# Replacing residues in an antibody against elongation factor 1-beta

The target is archaeal elongation factor 1-beta: MGITAVKMKLMPSSPEIDLDQIKEKSKELIEKNNGKNCNFEEEPIAFGLKAIIISFAWPEKQELEPLEKELKEIEDVSSVELIDIRRAFG

The starting antibody Fv, numbered sequentially along each chain, is: VH: EVQLVQSGAEVKKPGESLKISCKGSGYSFTIHYIGWVRQMPGEGLEWLGIIVPVNGETKYSPSFQGQVTISVDKSINTAYLHWSSLKASDTAMYFCARVVVPKTDTPHPVFKLDPWGQGTLVTVSS VL: EIQMTQSPSTLSASVGDRVTITCRASQSISNNLAWYQQKPGKAPKLLIYKASTLHSGVPSRFSASGSGTEFTLTISGLQPDDFATYYCQQSYNYQFAFGQGTKVEIK

Modelled complex:
Amino acid sequence: MGITAVKMKLMPSSPEIDLDQIKEKSKELIEKNNGKNCNFEEEPIAFGLKAIIISFAWPEKQELEPLEKELKEIEDVSSVELIDIRRAFG
Amino acid sequence: EVQLVQSGAEVKKPGESLKISCKGSGYSFTIHYIGWVRQMPGEGLEWLGIIVPVNGETKYSPSFQGQVTISVDKSINTAYLHWSSLKASDTAMYFCARVVVPKTDTPHPVFKLDPWGQGTLVTVSS
Amino acid sequence: EIQMTQSPSTLSASVGDRVTITCRASQSISNNLAWYQQKPGKAPKLLIYKASTLHSGVPSRFSASGSGTEFTLTISGLQPDDFATYYCQQSYNYQFAFGQGTKVEIK
């Protein structure tokens, strides 16, 4: 089965948001949809906001749009950006 | 009801210091930001800058960098605009506003200012 | 810095008219544009955010459109309460700037 390497950028809605709760919820949603190998990075942006960069493996023929919608619905997430998508060999 | 209530009008002389206030109520003060806006007599709105109440971080408009200080006392839900030495050209109406990041379907965050304080008139004359 | 230019600076209109105000950005700001109404001696009020989303409690005669560099605010069926000054405001890339304003006056 082919694998797609995906990076998404999630912005919290407030500088007070516990990023670990967003990471945990995101991981659950990715794994429920057959995503694997979640890795998280934090990127300081502005106004006390830190973006969450999520890297994960995704089934090659599976659409990303349903996941993007679910991530946008996380209570403390203001925006979701698909920042990189590549075929992975492995 | 979310409200921002500003301190009363001020009449000052050049060279005097001044600190005006903006008190938030009806919401968790540190969840959002406070922005300051100047309006000189008969003129439009000018952005001064923003403060992050949870940590005190500020970002000023380049035109106003070094001219005013924005600060916050989060224990009393209050933001401040402060001049160490007023000039006649500081005569204006000053508004605070709550800056909010709503959810969006676009990939980047957007901002809105709601609500606004009632304004503080500052008059500086010799 | 991103410059915001409104046109016209002033317009004269009658109750019942359809009026349109334009705001232009010096570079793309996506949909990071809000509209505010201000009456003399009063604080501004939010009308529109995200370029076209009507703020809660704002009458449906207000509408807005645009993205990128060109934005419009439209009042369909102008009412006496609508004679005011209108400002656009961009907030792209964590920067904030207002247009110079458009005064809507009674004809």
């Amino acid at each position: 089965m082919g694998i797609t390497a995906v990076k998404m950028k999630l912005m919290p809605s407030s500088p007070e948001i516990d990023l670990d709760q967003i990471k945990e919820k995101s991981k659950e949603l990715i794994e429920k949809n057959n995503g694997k190998n979640c890795n998280f990075e934090e990127e300081p942006i502005a106004f006390g906001l830190k973006a969450i960069i999520i890297s994960f493996a995704w089934p090659e023929k599976q659409e990303l749009e349903p996941l993007e919608k679910e991530l946008k619905e996380i209570e403390d997430v203001s925006s979701v950006e698909l920042i990189d998508i590549r075929r992975a060999f492995g | 009801e979310v409200q921002l209530v500003q301190s009363g009008a001020e009449v000052k002389k050049p060279g005097e210091s001044l600190k005006i206030s903006c008190k938030g109520s009806g919401y968790s003060f540190t969840i959002h930001y406070i922005g300051w806006v100047r309006q000189m007599p008969g003129e439009g709105l000018e952005w001064l800058g923003i403060i992050v109440p949870v940590n005190g971080e500020t970002k000023y408009s380049p035109s106003f960098q070094g001219q005013v200080t924005i600060s916050v006392d989060k224990s009393i839900n209050t933001a401040y605009l402060h001049w160490s030495s007023l000039k006649a050209s500081d005569t204006a109406m000053y508004f605070c506003a709550r800056v909010v990041v709503p959810k969006t379907d676009t990939p980047h965050p957007v901002f809105k200012l709601d609500p606004w304080g009632q304004g503080t008139l500052v008059t500086v004359s010799s | 810095e991103i410059q915001m230019t409104q046109s016209p600076s002033t317009l004269s209109a009658s109750v019942g008219d359809r009026v349109t105000i334009t705001c232009r950005a010096s570079q793309s700001i996506s949909n990071n544009l809000a509209w505010y109404q201000q009456k003399p001696g009063k604080a501004p009020k939010l009308l529109i955010y995200k370029a076209s989303t009507l703020h809660s409690g704002v009458p449906s005669r207000f509408s807005a459109s645009g993205s990128g560099t060109e934005f419009t605010l439209t009042i369909s069926g102008l009412q006496p309460d609508d004679f005011a000054t209108y400002y656009c405001q961009q907030s792209y890339n964590y920067q904030f700037a207002f247009g110079q304003g458009t005064k809507v006056e009674i004809k």

All structures and binding effects here are model predictions, and none has been measured.

## 1. What does heavy-chain P107R do?

Pro107, in CDR-H3, rests against the target's Glu81. The replacement is computed to be unfavorable. Arginine keeps that contact and adds a salt bridge to Glu81, so the charge pairing may be worth less than proline's ability to stiffen the loop.

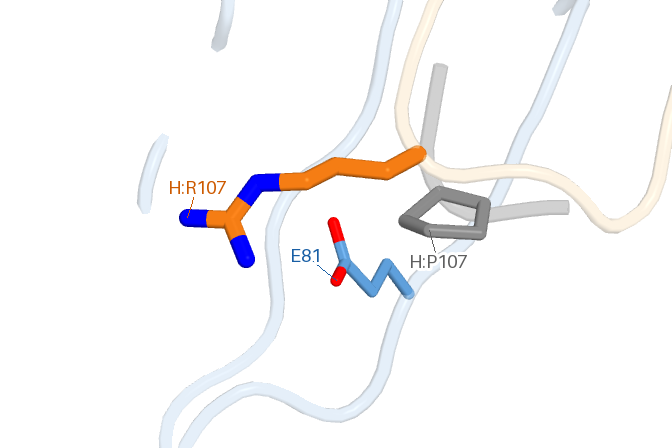
Heavy-chain P107R beside target Glu81, with the old binder laid onto the new pose, the old side chain gray, the new one orange and the target's residues blue. Here and below, any dashes link polar atoms that lie close in one sampled model; the description keeps to bonds found in a majority of the models.

## 2. How does heavy-chain P107L fare?

This mutant puts leucine in place of the same proline next to target Glu81. Predicted affinity falls sharply, and the model finds no dependable way to dock it. Both replacements remove the ring that restrains the backbone, and leucine offers no compensating charge.

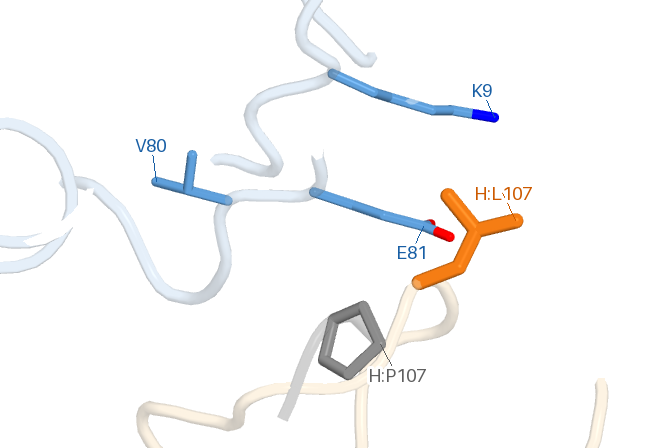
Heavy-chain P107L with target Lys9, Val80 and Glu81.

## 3. What follows from light-chain Y94I?

Tyr94, in CDR-L3, lies against the target's Ile45, Ala46 and Phe47. With isoleucine, predicted affinity falls. The smaller side chain no longer reaches Ile45, suggesting that a broad ring covers this nonpolar patch better. In the heavy chain, Glu57 gains contact with target Phe47, but Glu57 and Asp105 lose hydrogen bonds and Val54 leaves target Pro15.

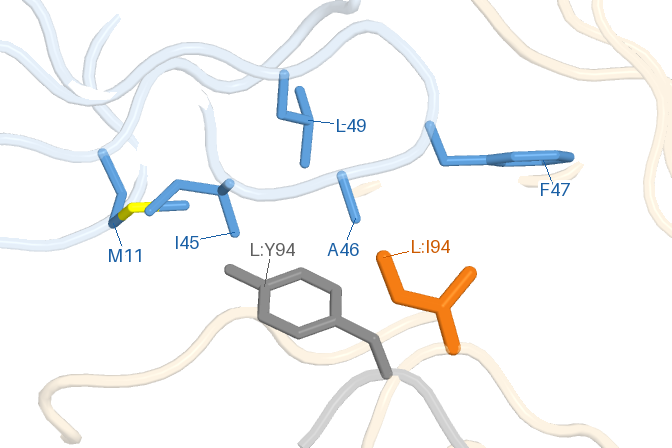
Light-chain Y94I with target Met11, Ile45, Ala46, Phe47 and Leu49.

## 4. What is the effect of heavy-chain K103W?

Lys103, in CDR-H3, hydrogen-bonds to the backbone of the target's Lys72, Ile74 and Val77 and leans on Glu75. The replacement is computed to be strongly unfavorable, leaving the binding pose uncertain. Lysine's charged tip can serve several backbone carbonyls at once, which a bulky tryptophan with one side-chain donor probably cannot.

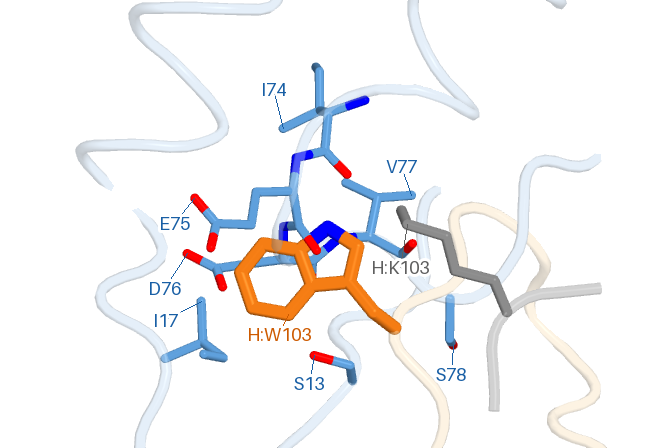
Heavy-chain K103W laid onto the earlier design's pose, near target Ile74, Glu75, Asp76 and Val77.

## 5. What happens with heavy-chain T104M?

Thr104, in CDR-H3, forms a backbone-to-backbone hydrogen bond with Ser78 on a target strand. Predicted affinity falls steeply, and no reliable pose emerges. Methionine could in principle make the same bond, so threonine's short, branched side chain may matter for holding the backbone in position.

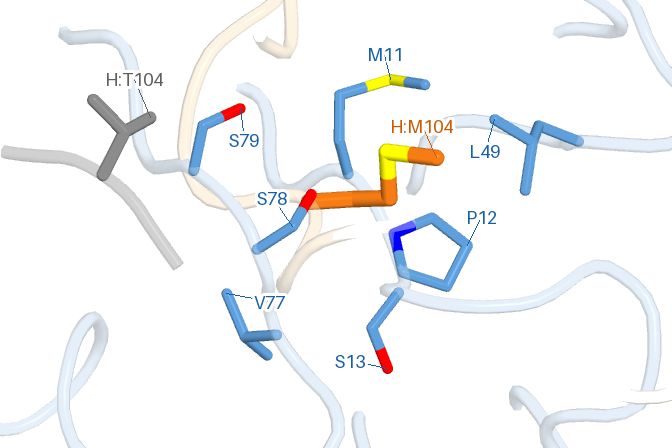
Heavy-chain T104M laid onto the earlier design's pose, near target Met11, Val77, Ser78 and Ser79.

## 6. Where does heavy-chain V52L lead?

Val52, in CDR-H2, touches both Pro15 and Phe47 of the target. Leucine is computed to be highly unfavorable, and the model cannot place the mutant with confidence. Both residues are nonpolar, so shape is the likely problem: the space between these two target loops may not admit a longer side chain.

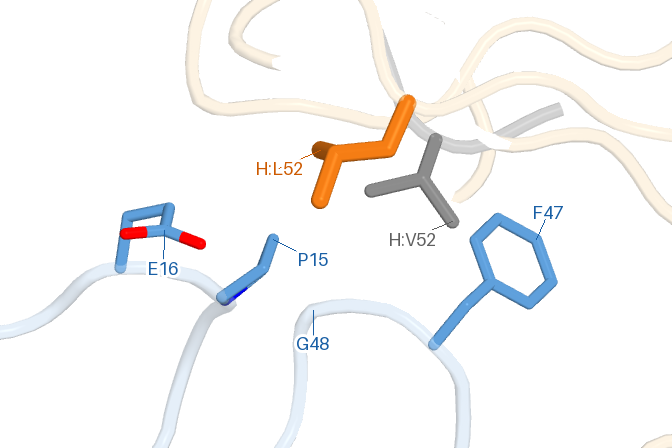
Heavy-chain V52L with target Pro15, Glu16, Phe47 and Gly48.

## 7. What does heavy-chain E57Y change?

Glu57, in CDR-H2, hydrogen-bonds to the backbone of target Gly48. Here predicted affinity falls. Tyrosine gives up that bond and settles against target Phe47, while heavy-chain Tyr33 loses its bond to the Phe47 backbone. Heavy-chain Pro107 gains a backbone bond to target Ser79, but the new contacts apparently do not repay the lost ones.

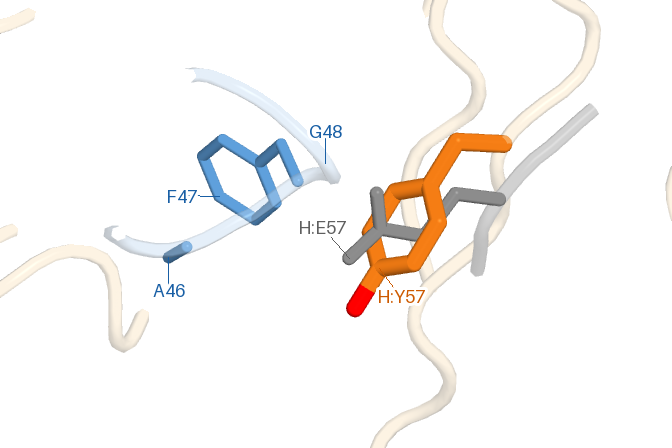
Heavy-chain E57Y with target Ala46, Phe47 and Gly48.

## 8. How does heavy-chain P102V compare?

Pro102, in CDR-H3, only grazes target Ser78. The replacement is computed to be about neutral, so the starting design remains the running best. Valine makes equally little contact, although heavy-chain Pro107 picks up the backbone bond to target Ser79.

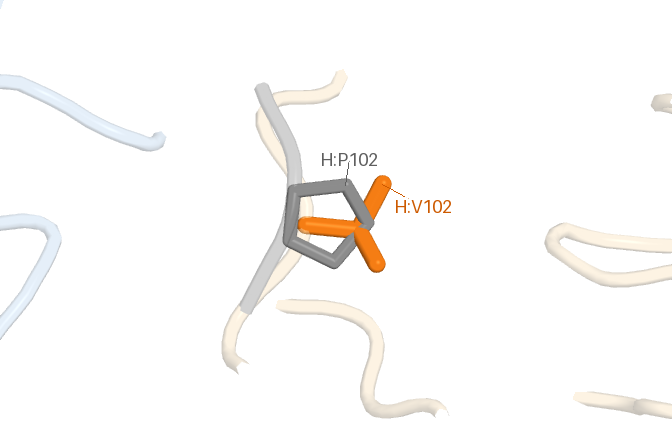
Heavy-chain P102V, with no target residue close enough to be drawn.

## 9. What comes of heavy-chain P109T?

Pro109, in CDR-H3, sits against target Met11. A large fall in predicted affinity follows, with no trustworthy pose. Threonine is more polar and leaves the backbone freer, so it may disturb both the nonpolar contact and the loop's shape.

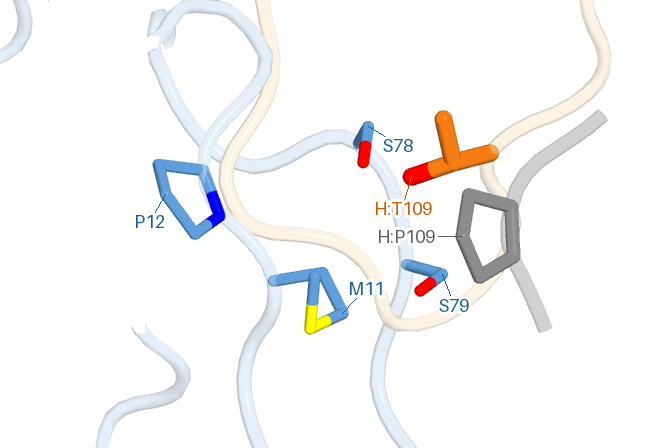
Heavy-chain P109T laid onto the earlier design's pose, near target Met11, Pro12, Ser78 and Ser79.

## 10. What does heavy-chain I31R do?

Ile31, in CDR-H1, hydrogen-bonds to target Ser14 through its backbone. Predicted affinity rises, and this mutant becomes the running best. Arginine keeps that bond, lies against Ser14, hydrogen-bonds to target Ser13 and forms a salt bridge with target Asp76. Heavy-chain Pro107 also bonds to target Ser79. A long, positive side chain seems to suit this polar, acidic surface, which isoleucine left largely unused.

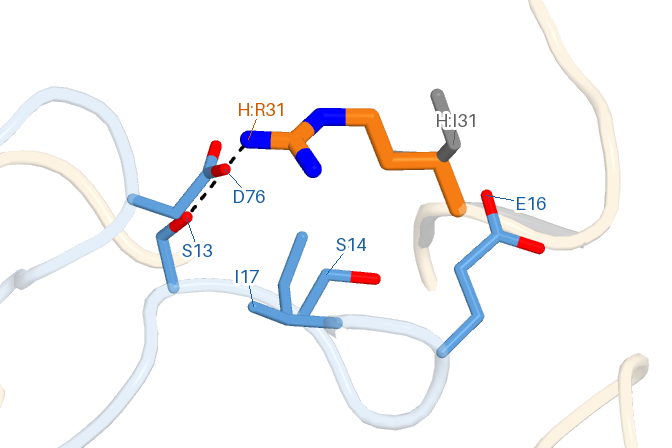
Heavy-chain I31R with target Ser13, Ser14, Glu16, Ile17 and Asp76.

## 11. How does heavy-chain V54A fare?

In the running best, which now carries I31R, Val54 of CDR-H2 rests on target Pro15. The replacement is computed to be unfavorable. Alanine hardly reaches the proline ring, and the lost nonpolar contact is the likely cost.

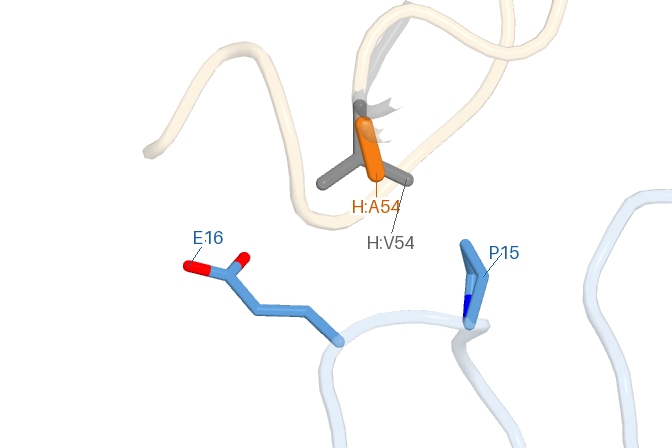
Heavy-chain V54A with target Pro15 and Glu16.

## 12. What is the effect of heavy-chain R31N?

Arg31 engages the target's Ser13, Ser14 and Asp76. With asparagine, predicted affinity falls, so arginine stays. Position 31 retains only its backbone bond to Ser14, as with isoleucine, though heavy-chain Val54 now touches target Glu16. Polarity alone appears insufficient without arginine's reach and charge.

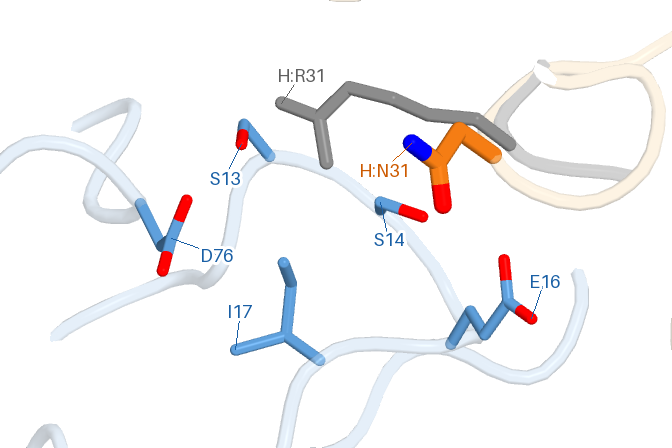
Heavy-chain R31N with target Ser13, Ser14, Glu16, Ile17 and Asp76.

## 13. What happens with heavy-chain Y33D?

Tyr33, in CDR-H1, contacts the target's Pro15 and Phe47 and hydrogen-bonds to the Phe47 backbone. Aspartate is computed to be unfavorable. It still touches Phe47 but loses the bond and Pro15. Heavy-chain Val52 and Phe111 gain contacts, while heavy-chain Glu57 and Lys59 lose theirs. A short, charged residue is probably a poor substitute for a ring that spans two nonpolar side chains.

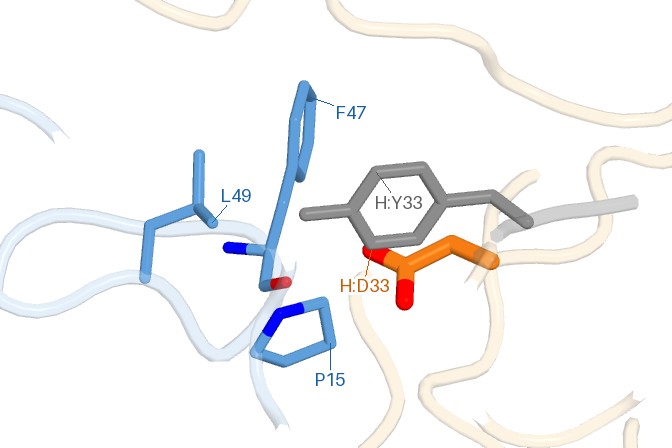
Heavy-chain Y33D with target Pro15, Phe47 and Leu49.

## 14. What follows from heavy-chain P109R?

This mutant returns to the proline that meets target Met11. Predicted affinity falls. Arginine leaves Met11, hydrogen-bonds to the backbone of target Pro12 and touches target Leu49. Heavy-chain Arg31 trades its side-chain contacts with target Ser13 and Ser14 for contacts with Glu16, and heavy-chain Pro107 loses its bond to target Ser79. As with threonine, removing the proline may unsettle the loop.

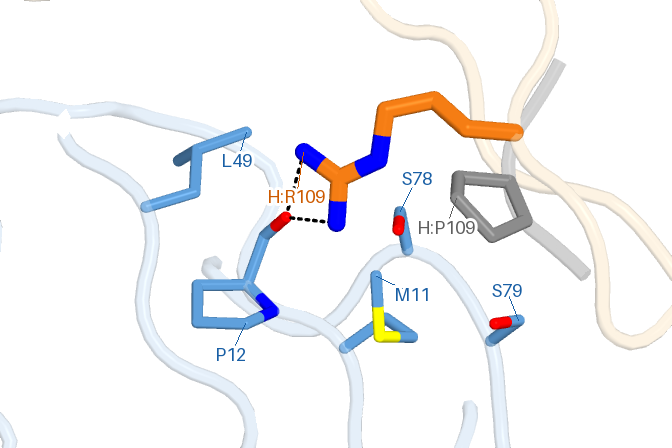
Heavy-chain P109R with target Met11, Pro12, Leu49, Ser78 and Ser79.

## 15. What does heavy-chain F111L change?

Phe111, in CDR-H3, is one of the residues surrounding target Phe47. The replacement is computed to be unfavorable. Leucine holds no lasting contact with the target, and heavy-chain Tyr33 loses its bond to the Phe47 backbone, although light-chain Tyr94 reaches target Leu49. The aromatic ring seems to fill a space that leucine cannot.

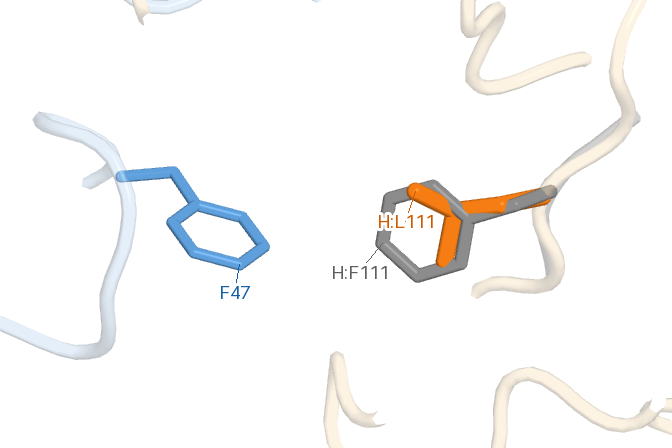
Heavy-chain F111L with target Phe47.

## 16. How does heavy-chain P102V compare alongside Arg31?

The replacement from mutant 8 is now made with I31R present, at a proline that still only brushes target Ser78. Predicted affinity rises, making this the running best. Valine also makes little contact, so the contacts explain neither the gain nor the difference from mutant 8. An indirect effect on the loop is possible.

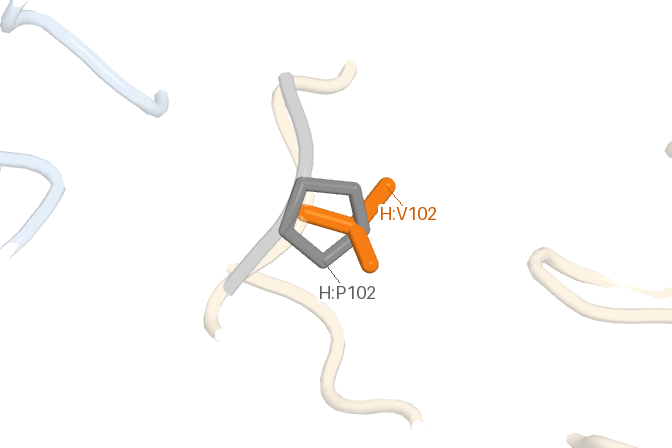
Heavy-chain P102V, with no target residue near enough to appear.

## 17. What comes of heavy-chain V101I?

Val101, in CDR-H3, touches target Ser13 in the running best, which carries I31R and P102V. Predicted affinity is essentially unchanged, and valine is kept. Isoleucine retains Ser13 and also reaches target Leu49, so there seems to be room for the extra carbon but little reward.

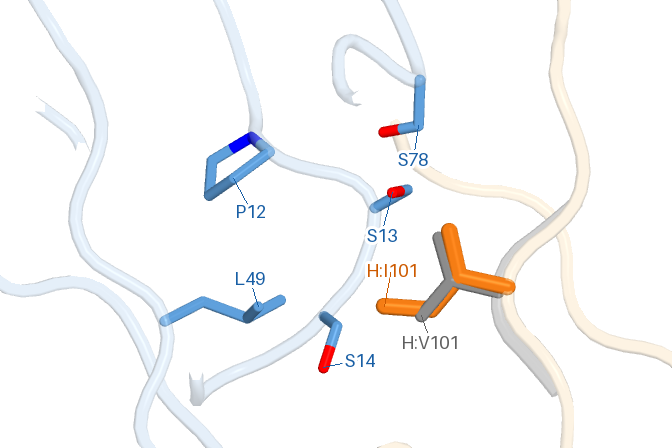
Heavy-chain V101I with target Pro12, Ser13, Ser14, Leu49 and Ser78.

## Which design is best overall?

Mutant 16, with heavy-chain I31R and P102V, has a far higher predicted affinity than the starting design. Its modelled interface is moderately confident.

Its sequence is: VH: EVQLVQSGAEVKKPGESLKISCKGSGYSFTRHYIGWVRQMPGEGLEWLGIIVPVNGETKYSPSFQGQVTISVDKSINTAYLHWSSLKASDTAMYFCARVVVVKTDTPHPVFKLDPWGQGTLVTVSS VL: EIQMTQSPSTLSASVGDRVTITCRASQSISNNLAWYQQKPGKAPKLLIYKASTLHSGVPSRFSASGSGTEFTLTISGLQPDDFATYYCQQSYNYQFAFGQGTKVEIK

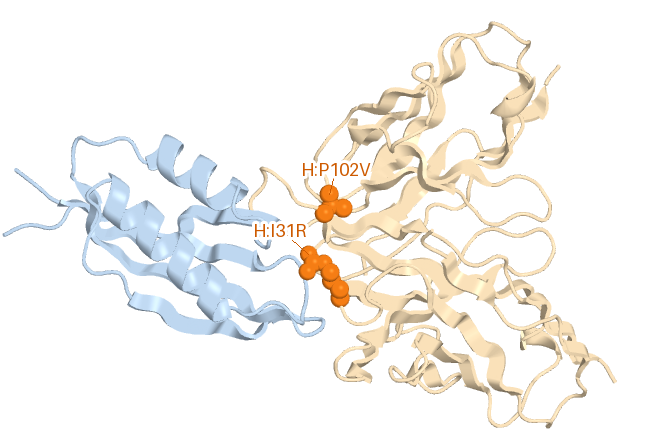
The whole final complex, with the target pale blue, the binder pale orange and the side chains that differ from the start as orange spheres.

## What does this target want from a binder?

The predictions favor a close-fitting, largely nonpolar enclosure for target Phe47, built from heavy-chain Tyr33, Ile50, Val52, Lys59 and Phe111 and light-chain Tyr94 and Phe96. They favor keeping the aromatic rings at heavy-chain 33 and 111 and light-chain 94. Next to target Pro15, valine suits heavy-chain 52 and 54, where leucine seems too long and alanine too short, respectively.

On the polar surface, they favor long, positive side chains at two heavy-chain positions: Arg31 for the target's Ser13, Ser14, Glu16 and Asp76, and Lys103 for the backbone of the target's Lys72, Ile74 and Val77. Heavy-chain Thr30 adds a hydrogen bond to target Glu16.

In heavy-chain CDR-H3, they favor Thr104 against the target's Ser78 strand, prolines at 107 and 109, and valine at 102 when Arg31 is present. They argue against bulky nonpolar replacements at 103 and 104, and against giving up a loop-shaping proline or a hydrogen bond for a new contact, as at heavy-chain 107, 109 and 57.